# Shaping a nanobody against a DUF2187 protein

The target is a DUF2187 domain-containing protein from unclassified Vequintavirinae.

Target sequence: MKDLMGIEMKVGDKVDFTYDDRKTIFKGIITRIIPSKGLAEIEYVDPTWTRTQRIRRTSKYIVKIK

Starting nanobody, numbered sequentially along the chain: AVQLQASGGGFVQPGGSLRLSCAASGFTSGISRTGWFRQAPGKEREFVSSISSSDGSTNYADSVKGRFTISRDNSKNTVYLQMNSLRAEDTATYYCAKVIYRSYPPGKLYWGQGTQVTVSS

Predicted starting complex, target first:
């Protein structure tokens, strides 16, 4: 599964992602790839409550970071 | 603030060529990747091509491989998409986007305005 820029993603990759169309960028780690649905599962810390959360996003909301 | 200006769209016959430009202005230090995307009416925006500012590595959608070439001029902060052997299916609004990779301040994804490409006989 590839990120927004066409870079292959794998479990453990560090990513930036958004909840919505391009407004707020969050940082997380890929925990699961679901190729049949075109989704990646991302684990991140919610800065409001400092809790670990998981979310699923399609490629167009995810950018792999170096 | 970083701004992206996409240009070079137009009307062209099948088999023709166009060159798109994505010029970045504002502060753009650091390693980045610039991508081209397109959206036809009634369709989702799709990835076309991308290029790294650091090592020049490229990616292409299968539908454009062999016909489109992405390139960069770091001294002008500009990325180009050379589109050859154009087909009616290439008709779309083309957008560029840039991601800047840095830890502080955190890098961002920037989008440019679209430029229209129309391929018709």
């Amino acid at each position: 599964m590839k990120d927004l820029m066409g870079i292959e993603m794998k479990v453990g990759d560090k990513v930036d992602f958004t909840y919505d169309d391009r407004k707020t960028i969050f940082k997380g780690i890929i925990t699961r790839i679901i190729p049949s649905k075109g989704l990646a599962e991302i684990e991140y810390v919610d800065p409001t409550w400092t809790r670990t959360q998981r979310i699923r996003r399609t490629s167009k909301y995810i950018v792999k970071i170096k | 603030a970083v701004q992206l200006q996409a240009s070079g769209g137009g009307f062209v016959q099948p088999g023709g060529s166009l060159r798109l430009s994505c010029a970045a202005s504002g502060f753009t230090s650091g390693i980045s990747r610039t991508g081209w995307f397109r959206q036809a009416p009634g369709k989702e925006r799709e990835f076309v091509s991308s290029i790294s500012s650091s090592d020049g590595s490229t990616n292409y959608a299968d539908s454009v491989k062999g016909r489109f070439t992405i390139s960069r001029d770091n001294s002008k902060n500009t990325v180009y998409l050379q589109m050859n052997s154009l087909r009616a299916e290439d008709t779309a609004t083309y957008y560029c986007a840039k991601v800047i990779y840095r830890s502080y301040p955190p890098g961002k994804l920037y989008w440019g305005q679209g430029t229209q490409v129309t391929v018709s006989s």

Every structure and binding effect described here is computed, not measured.

## CDR2 and CDR1

Is S50M predicted to improve on the starting design? The binder's Ser50 lies in CDR2, with no contacts to assign because the starting design has no reliable placement on the target. No, it is a step backward. The methionine variant cannot be placed with confidence either, so the structure offers no explanation.

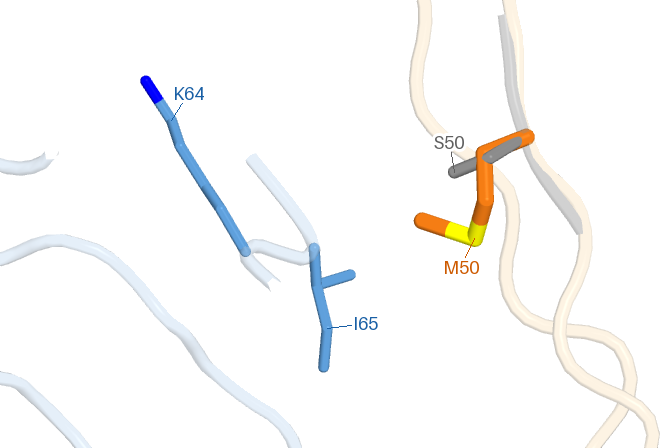
S50M near target Lys64 and Ile65, with the old binder laid onto the new pose; the old side chain is gray, the new one orange and target residues blue. Each close-up shows one of several predicted models, with close polar atoms joined by dashes; some don't hold up in repeat predictions, and the text doesn't count them.

Can S50I, a branched replacement for that same serine, be expected to help engage the target? No, it is detrimental. The binding mode stays uncertain, though both results hint that a larger hydrophobic side chain is unwelcome here.

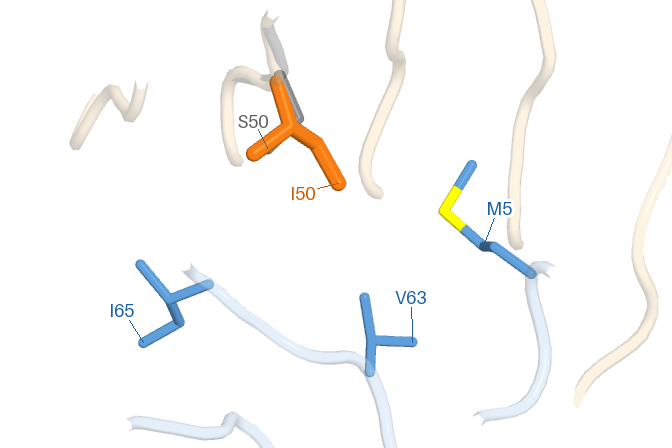
S50I near target Met5, Val63 and Ile65, with the old binder laid onto the new pose.

Should we expect G35L, which replaces a CDR1 glycine with no established partner, to keep, gain or lose binding? It is likely to lose binding. No trustworthy pose emerges to say why, and the starting design remains the incumbent, the best so far.

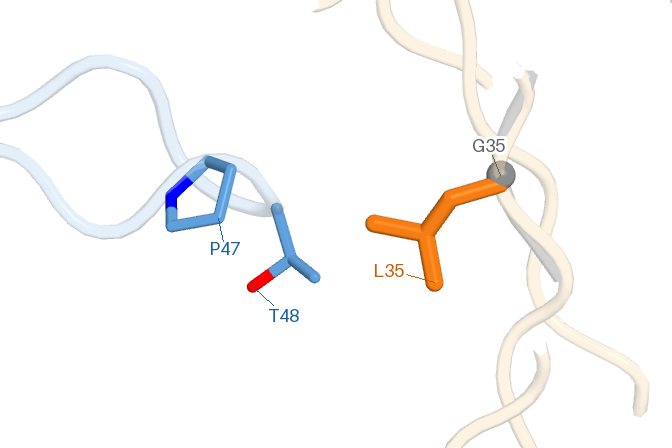
G35L near target Pro47 and Thr48, with the old binder laid onto the new pose.

## The base and middle of CDR3

Is A97L a predicted improvement? It enlarges an alanine at the base of CDR3 whose contacts are likewise unknown. No, the variant fares worse, and its docking is too uncertain to reveal a cause.

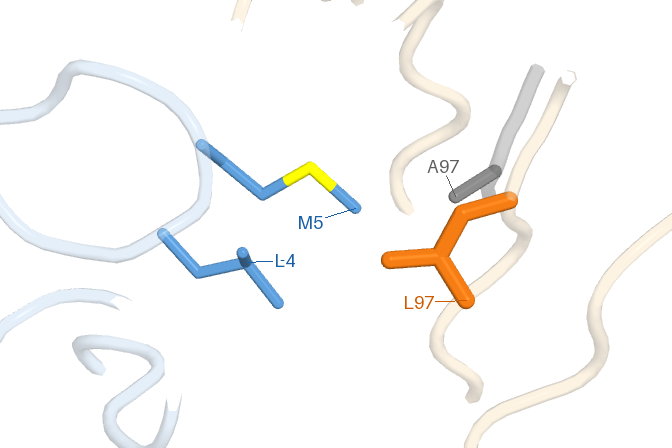
A97L with target Leu4 and Met5.

Can Y104G, which removes a CDR3 tyrosine with no assignable contacts, be regarded as beneficial? Yes, it is predicted to help, and it becomes the incumbent. The binder now takes a credible pose, in which its Gly104 just grazes target Lys27. Since glycine contributes so little contact, the gain may come from removing a ring that hindered the loop's fit.

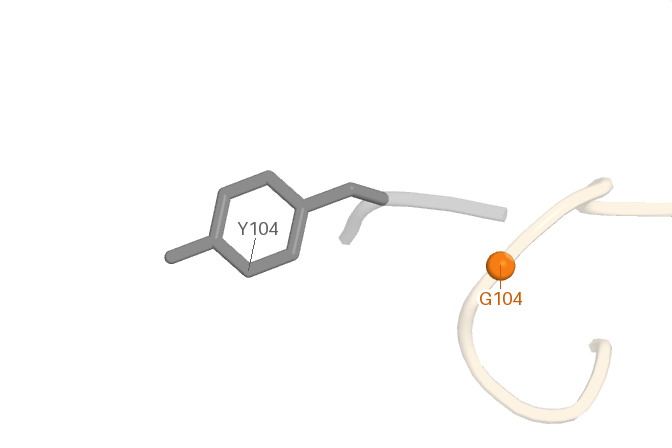
Y104G, with the old binder laid onto the new pose and no target residue near enough to draw.

Will G107R keep, gain or lose predicted binding? In the new incumbent, the backbone of CDR3 Gly107 hydrogen-bonds to target Asp16. The variant is likely to lose a great deal, and the pose becomes unreliable again. Arginine might seem a natural partner for aspartate, but this close backbone approach probably depends on glycine's small size or flexibility.

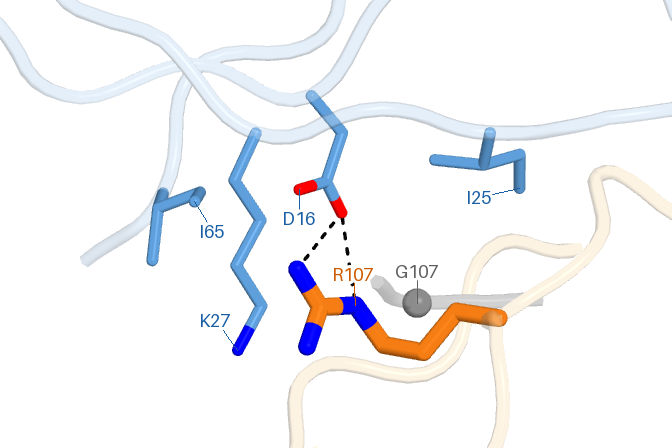
G107R with target Asp16, Ile25, Lys27 and Ile65.

Does A97W improve on the incumbent, whose Ala97 lightly brushes target Met5? No, it is predicted to be a large step backward. No dependable pose remains, suggesting that the base of CDR3 has no room for an indole ring.

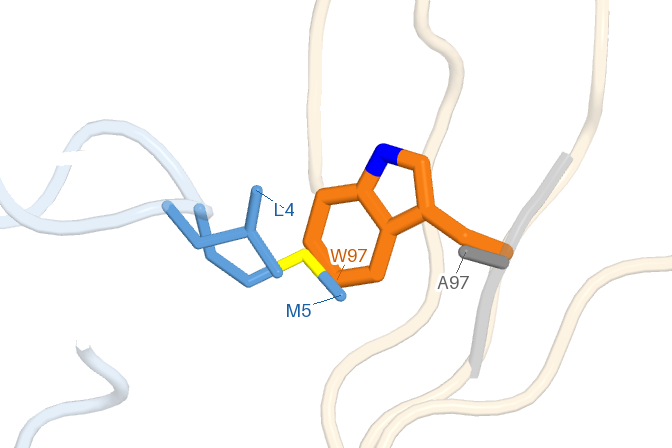
A97W near target Leu4 and Met5, with the variant laid onto the earlier design's pose.

## Opposite target Met5 and Phe26

Can S50Y be considered helpful? In the incumbent, Ser50 rests against target Met5 and hydrogen-bonds to its backbone. No, the mutation is computed to be strongly detrimental, and the binder loses its defined placement. Tyrosine also has a hydroxyl, but presumably holds it too far out to replace serine's bond.

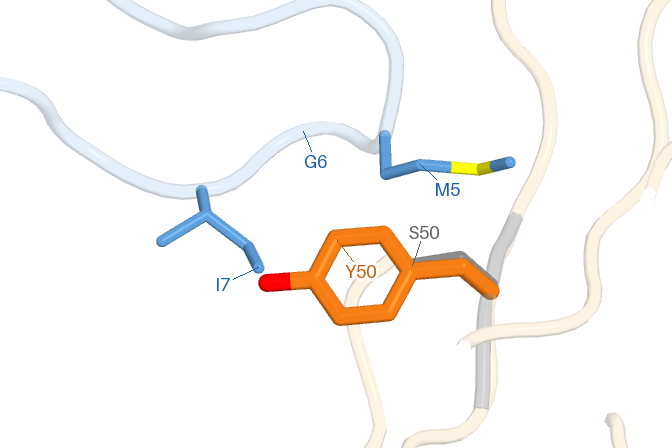
S50Y near target Met5, Gly6 and Ile7, with the variant laid onto the earlier design's pose.

Is A97F expected to keep, gain or lose binding, with a phenyl ring where alanine skims target Met5? It is likely to lose binding, and its pose is uncertain. Leucine, tryptophan and phenylalanine have all fared worse than alanine, which points to a size limit.

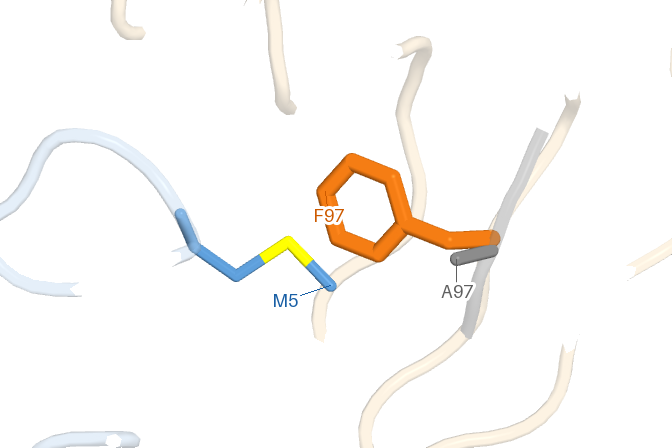
A97F near target Met5, with the variant laid onto the earlier design's pose.

Is P106F predicted to beat the incumbent? The binder's Pro106, in CDR3, lies against target strand residues Ile25, Phe26 and Lys27. No, it is a step backward, with no convincing docking. Proline's compact ring may both fit this strand and hold the loop in shape, which extra hydrophobic surface would not replace.

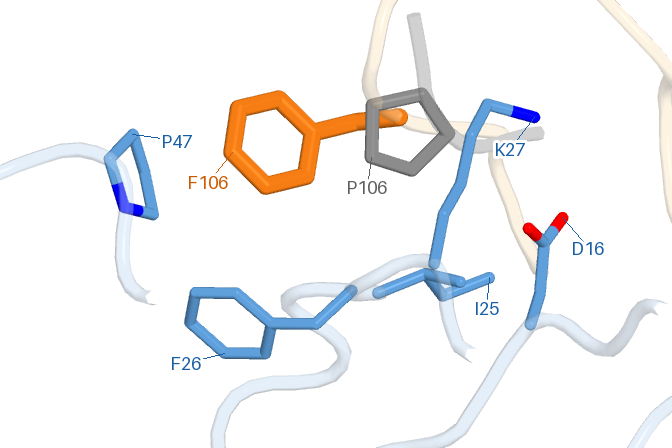
P106F with target Asp16, Ile25, Phe26, Lys27 and Pro47.

## Side chains of CDR1 and CDR3

Can I31D benefit engagement of the target? The binder's Ile31, in CDR1, makes no lasting contact with it. Yes, the mutation is predicted to be beneficial, and it joins Y104G in the incumbent. Asp31 has no steady partner either, so contacts do not explain the gain. One possibility is that a charged side chain suits an exposed position better than a greasy one.

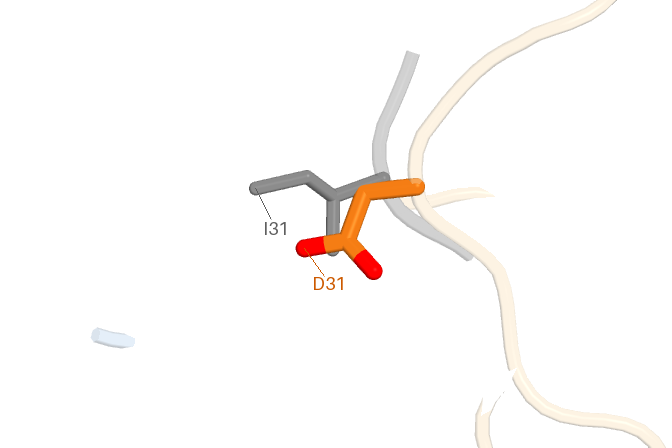
I31D, with no target residue near enough to draw.

Should V99Y keep, gain or lose modelled binding? The binder's Val99, in CDR3, nestles against target Met5 and Val63. The variant is likely to gain binding, and the incumbent becomes I31D/V99Y/Y104G.

Tyr99 retains the contact with target Val63, and both leans on and hydrogen-bonds to target Asp16. A ring tipped with a hydroxyl seems well suited to neighboring hydrophobic and acidic residues. Elsewhere, binder Glu44 gains a salt bridge with target Lys60, while binder Lys65 comes near target Lys2, a potentially repulsive pairing.

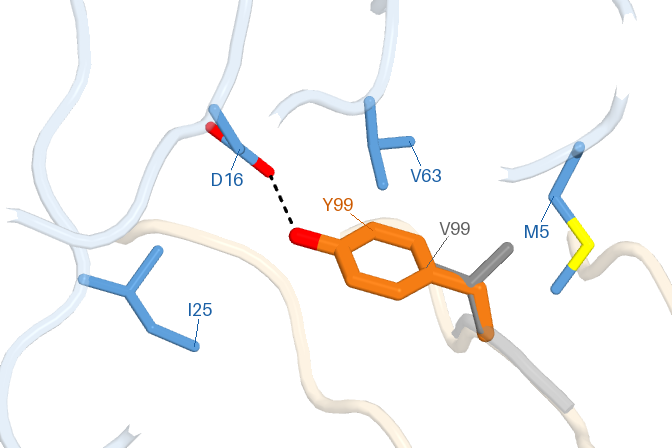
V99Y with target Met5, Asp16, Ile25 and Val63.

## The surface facing target Leu4 and Met5

Is S50L a predicted advance on this incumbent? It replaces the serine that still touches target Met5 and bonds to its backbone. No, it is a large step backward, leaving no reliable pose. Methionine, isoleucine, tyrosine and leucine all add bulk and give up a hydroxyl close to the main chain, and either change could account for their results.

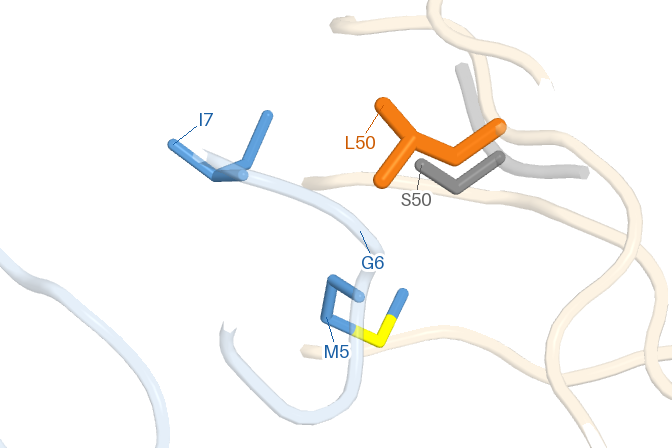
S50L with target Met5, Gly6 and Ile7.

Can G35I be regarded as helpful, given that the binder's Gly35 makes only glancing contact with target Met5? No, it is predicted to be highly detrimental. Ile35 does press against Met5, as the binder's Tyr99 now does too. However, binder Phe37 loses its contact with Met5, and binder Leu109 loses target Leu4. The glycine probably leaves space for the target to settle into, so filling it displaces more useful packing.

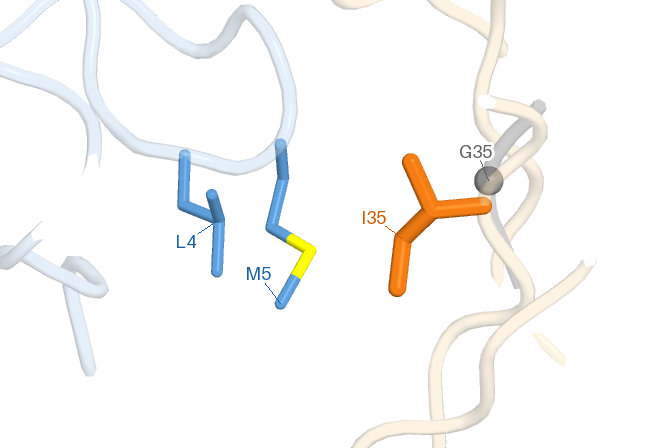
G35I with target Leu4 and Met5.

## CDR3 along the target's strands

Is P106W expected to keep, gain or lose binding, replacing the proline that spans target Ile25, Phe26 and Lys27? It is likely to lose binding. Despite its size, tryptophan retains only the contact with Ile25. As with phenylalanine, a large aromatic group appears to fit this strand less well than proline does.

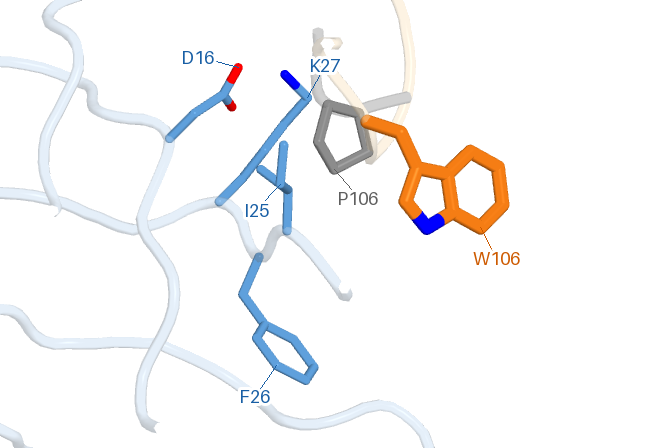
P106W with target Asp16, Ile25, Phe26 and Lys27.

Does G104E improve on the incumbent, where Gly104 scarcely reaches target Lys27? No, the two are predicted to be roughly equal, and glycine stays. Glu104 finds no lasting partner. Binder Arg102 and Ser103 gain backbone hydrogen bonds to target Lys27, while the salt bridge from binder Glu44 to target Lys60 disappears. Tolerance of glutamate suggests that Y104G helped by removing tyrosine more than by supplying glycine.

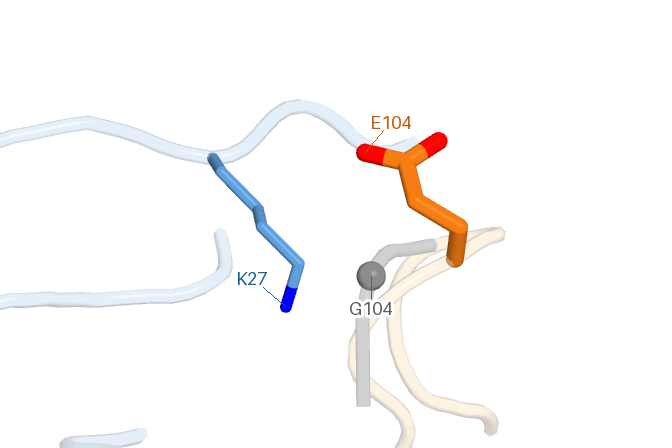
G104E with target Lys27.

Can Y99A be called beneficial? It trims away the tyrosine that touches target Val63 and hydrogen-bonds to target Asp16. No, it is computed to be severely detrimental. Ala99 merely brushes target Met5 and Val63. Binder Arg102 gains a backbone hydrogen bond to target Lys27, but the Glu44 salt bridge goes, as does the close approach of binder Lys65 to target Lys2. With valine and alanine both behind tyrosine, this position seems to reward reaching Asp16 while covering Val63.

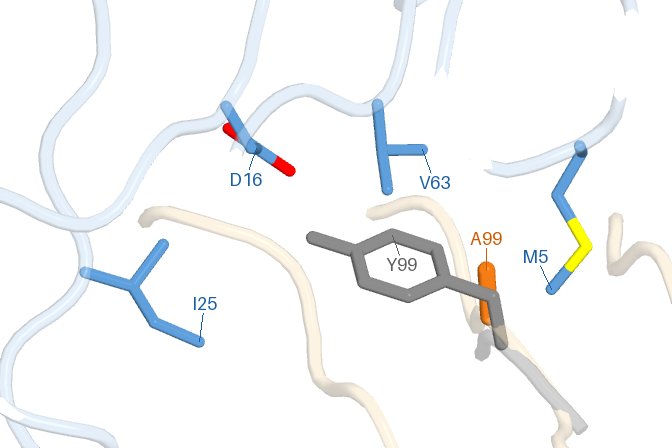
Y99A with target Met5, Asp16, Ile25 and Val63.

Will P105E keep, gain or lose predicted binding? The binder's Pro105 has only a faint contact with target Lys27. The variant is likely to keep it, so the incumbent is unchanged. Glu105 makes a backbone hydrogen bond to Lys27, though no salt bridge, and binder Glu44 parts from target Lys60. These changes may cancel, or each may matter little.

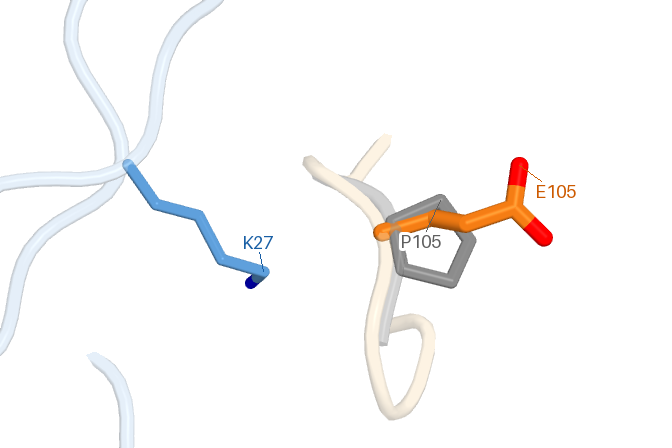
P105E with target Lys27.

## The whole interface

The best design overall is I31D/V99Y/Y104G. It is predicted to be far better than the starting nanobody, with moderate confidence in the modelled interface.

Final sequence: AVQLQASGGGFVQPGGSLRLSCAASGFTSGDSRTGWFRQAPGKEREFVSSISSSDGSTNYADSVKGRFTISRDNSKNTVYLQMNSLRAEDTATYYCAKYIYRSGPPGKLYWGQGTQVTVSS

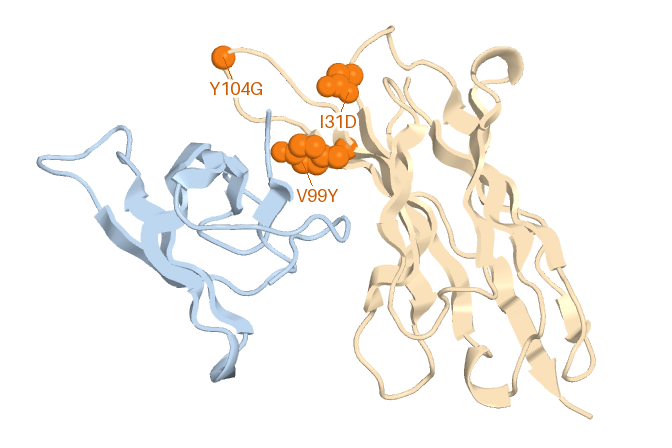
The final complex, with the target pale blue, the binder pale orange and the side chains that differ from the start as orange spheres.

The predictions favor a binder that cradles the target loop from Leu4 to Ile7. Binder Arg33, Phe37 and Phe47 surround target Met5, while binder Leu109 meets target Leu4 and binder Asn59 meets target Gly6. Within this cradle, small binder residues do best: glycine at 35, alanine at 97, and at 50 a serine that can bond to the target backbone.

Along the target's strands, they favor tyrosine at binder position 99 to link target Asp16 and Val63, proline at 106 against target Ile25 to Lys27, and glycine at 107 for its backbone bond to Asp16. Binder Tyr101 adds packing on target Val63 and Ile65, though no variant tests it. At the margins, aspartate is preferred to isoleucine at binder position 31, and glutamate is tolerated at 104 or 105.

The changes to avoid, on these predictions, are tyrosine at 104, shrinking Tyr99, aromatic rings at 106, arginine at 107, and added bulk at 35, 50 or 97, where the target's Met5 appears to need the room.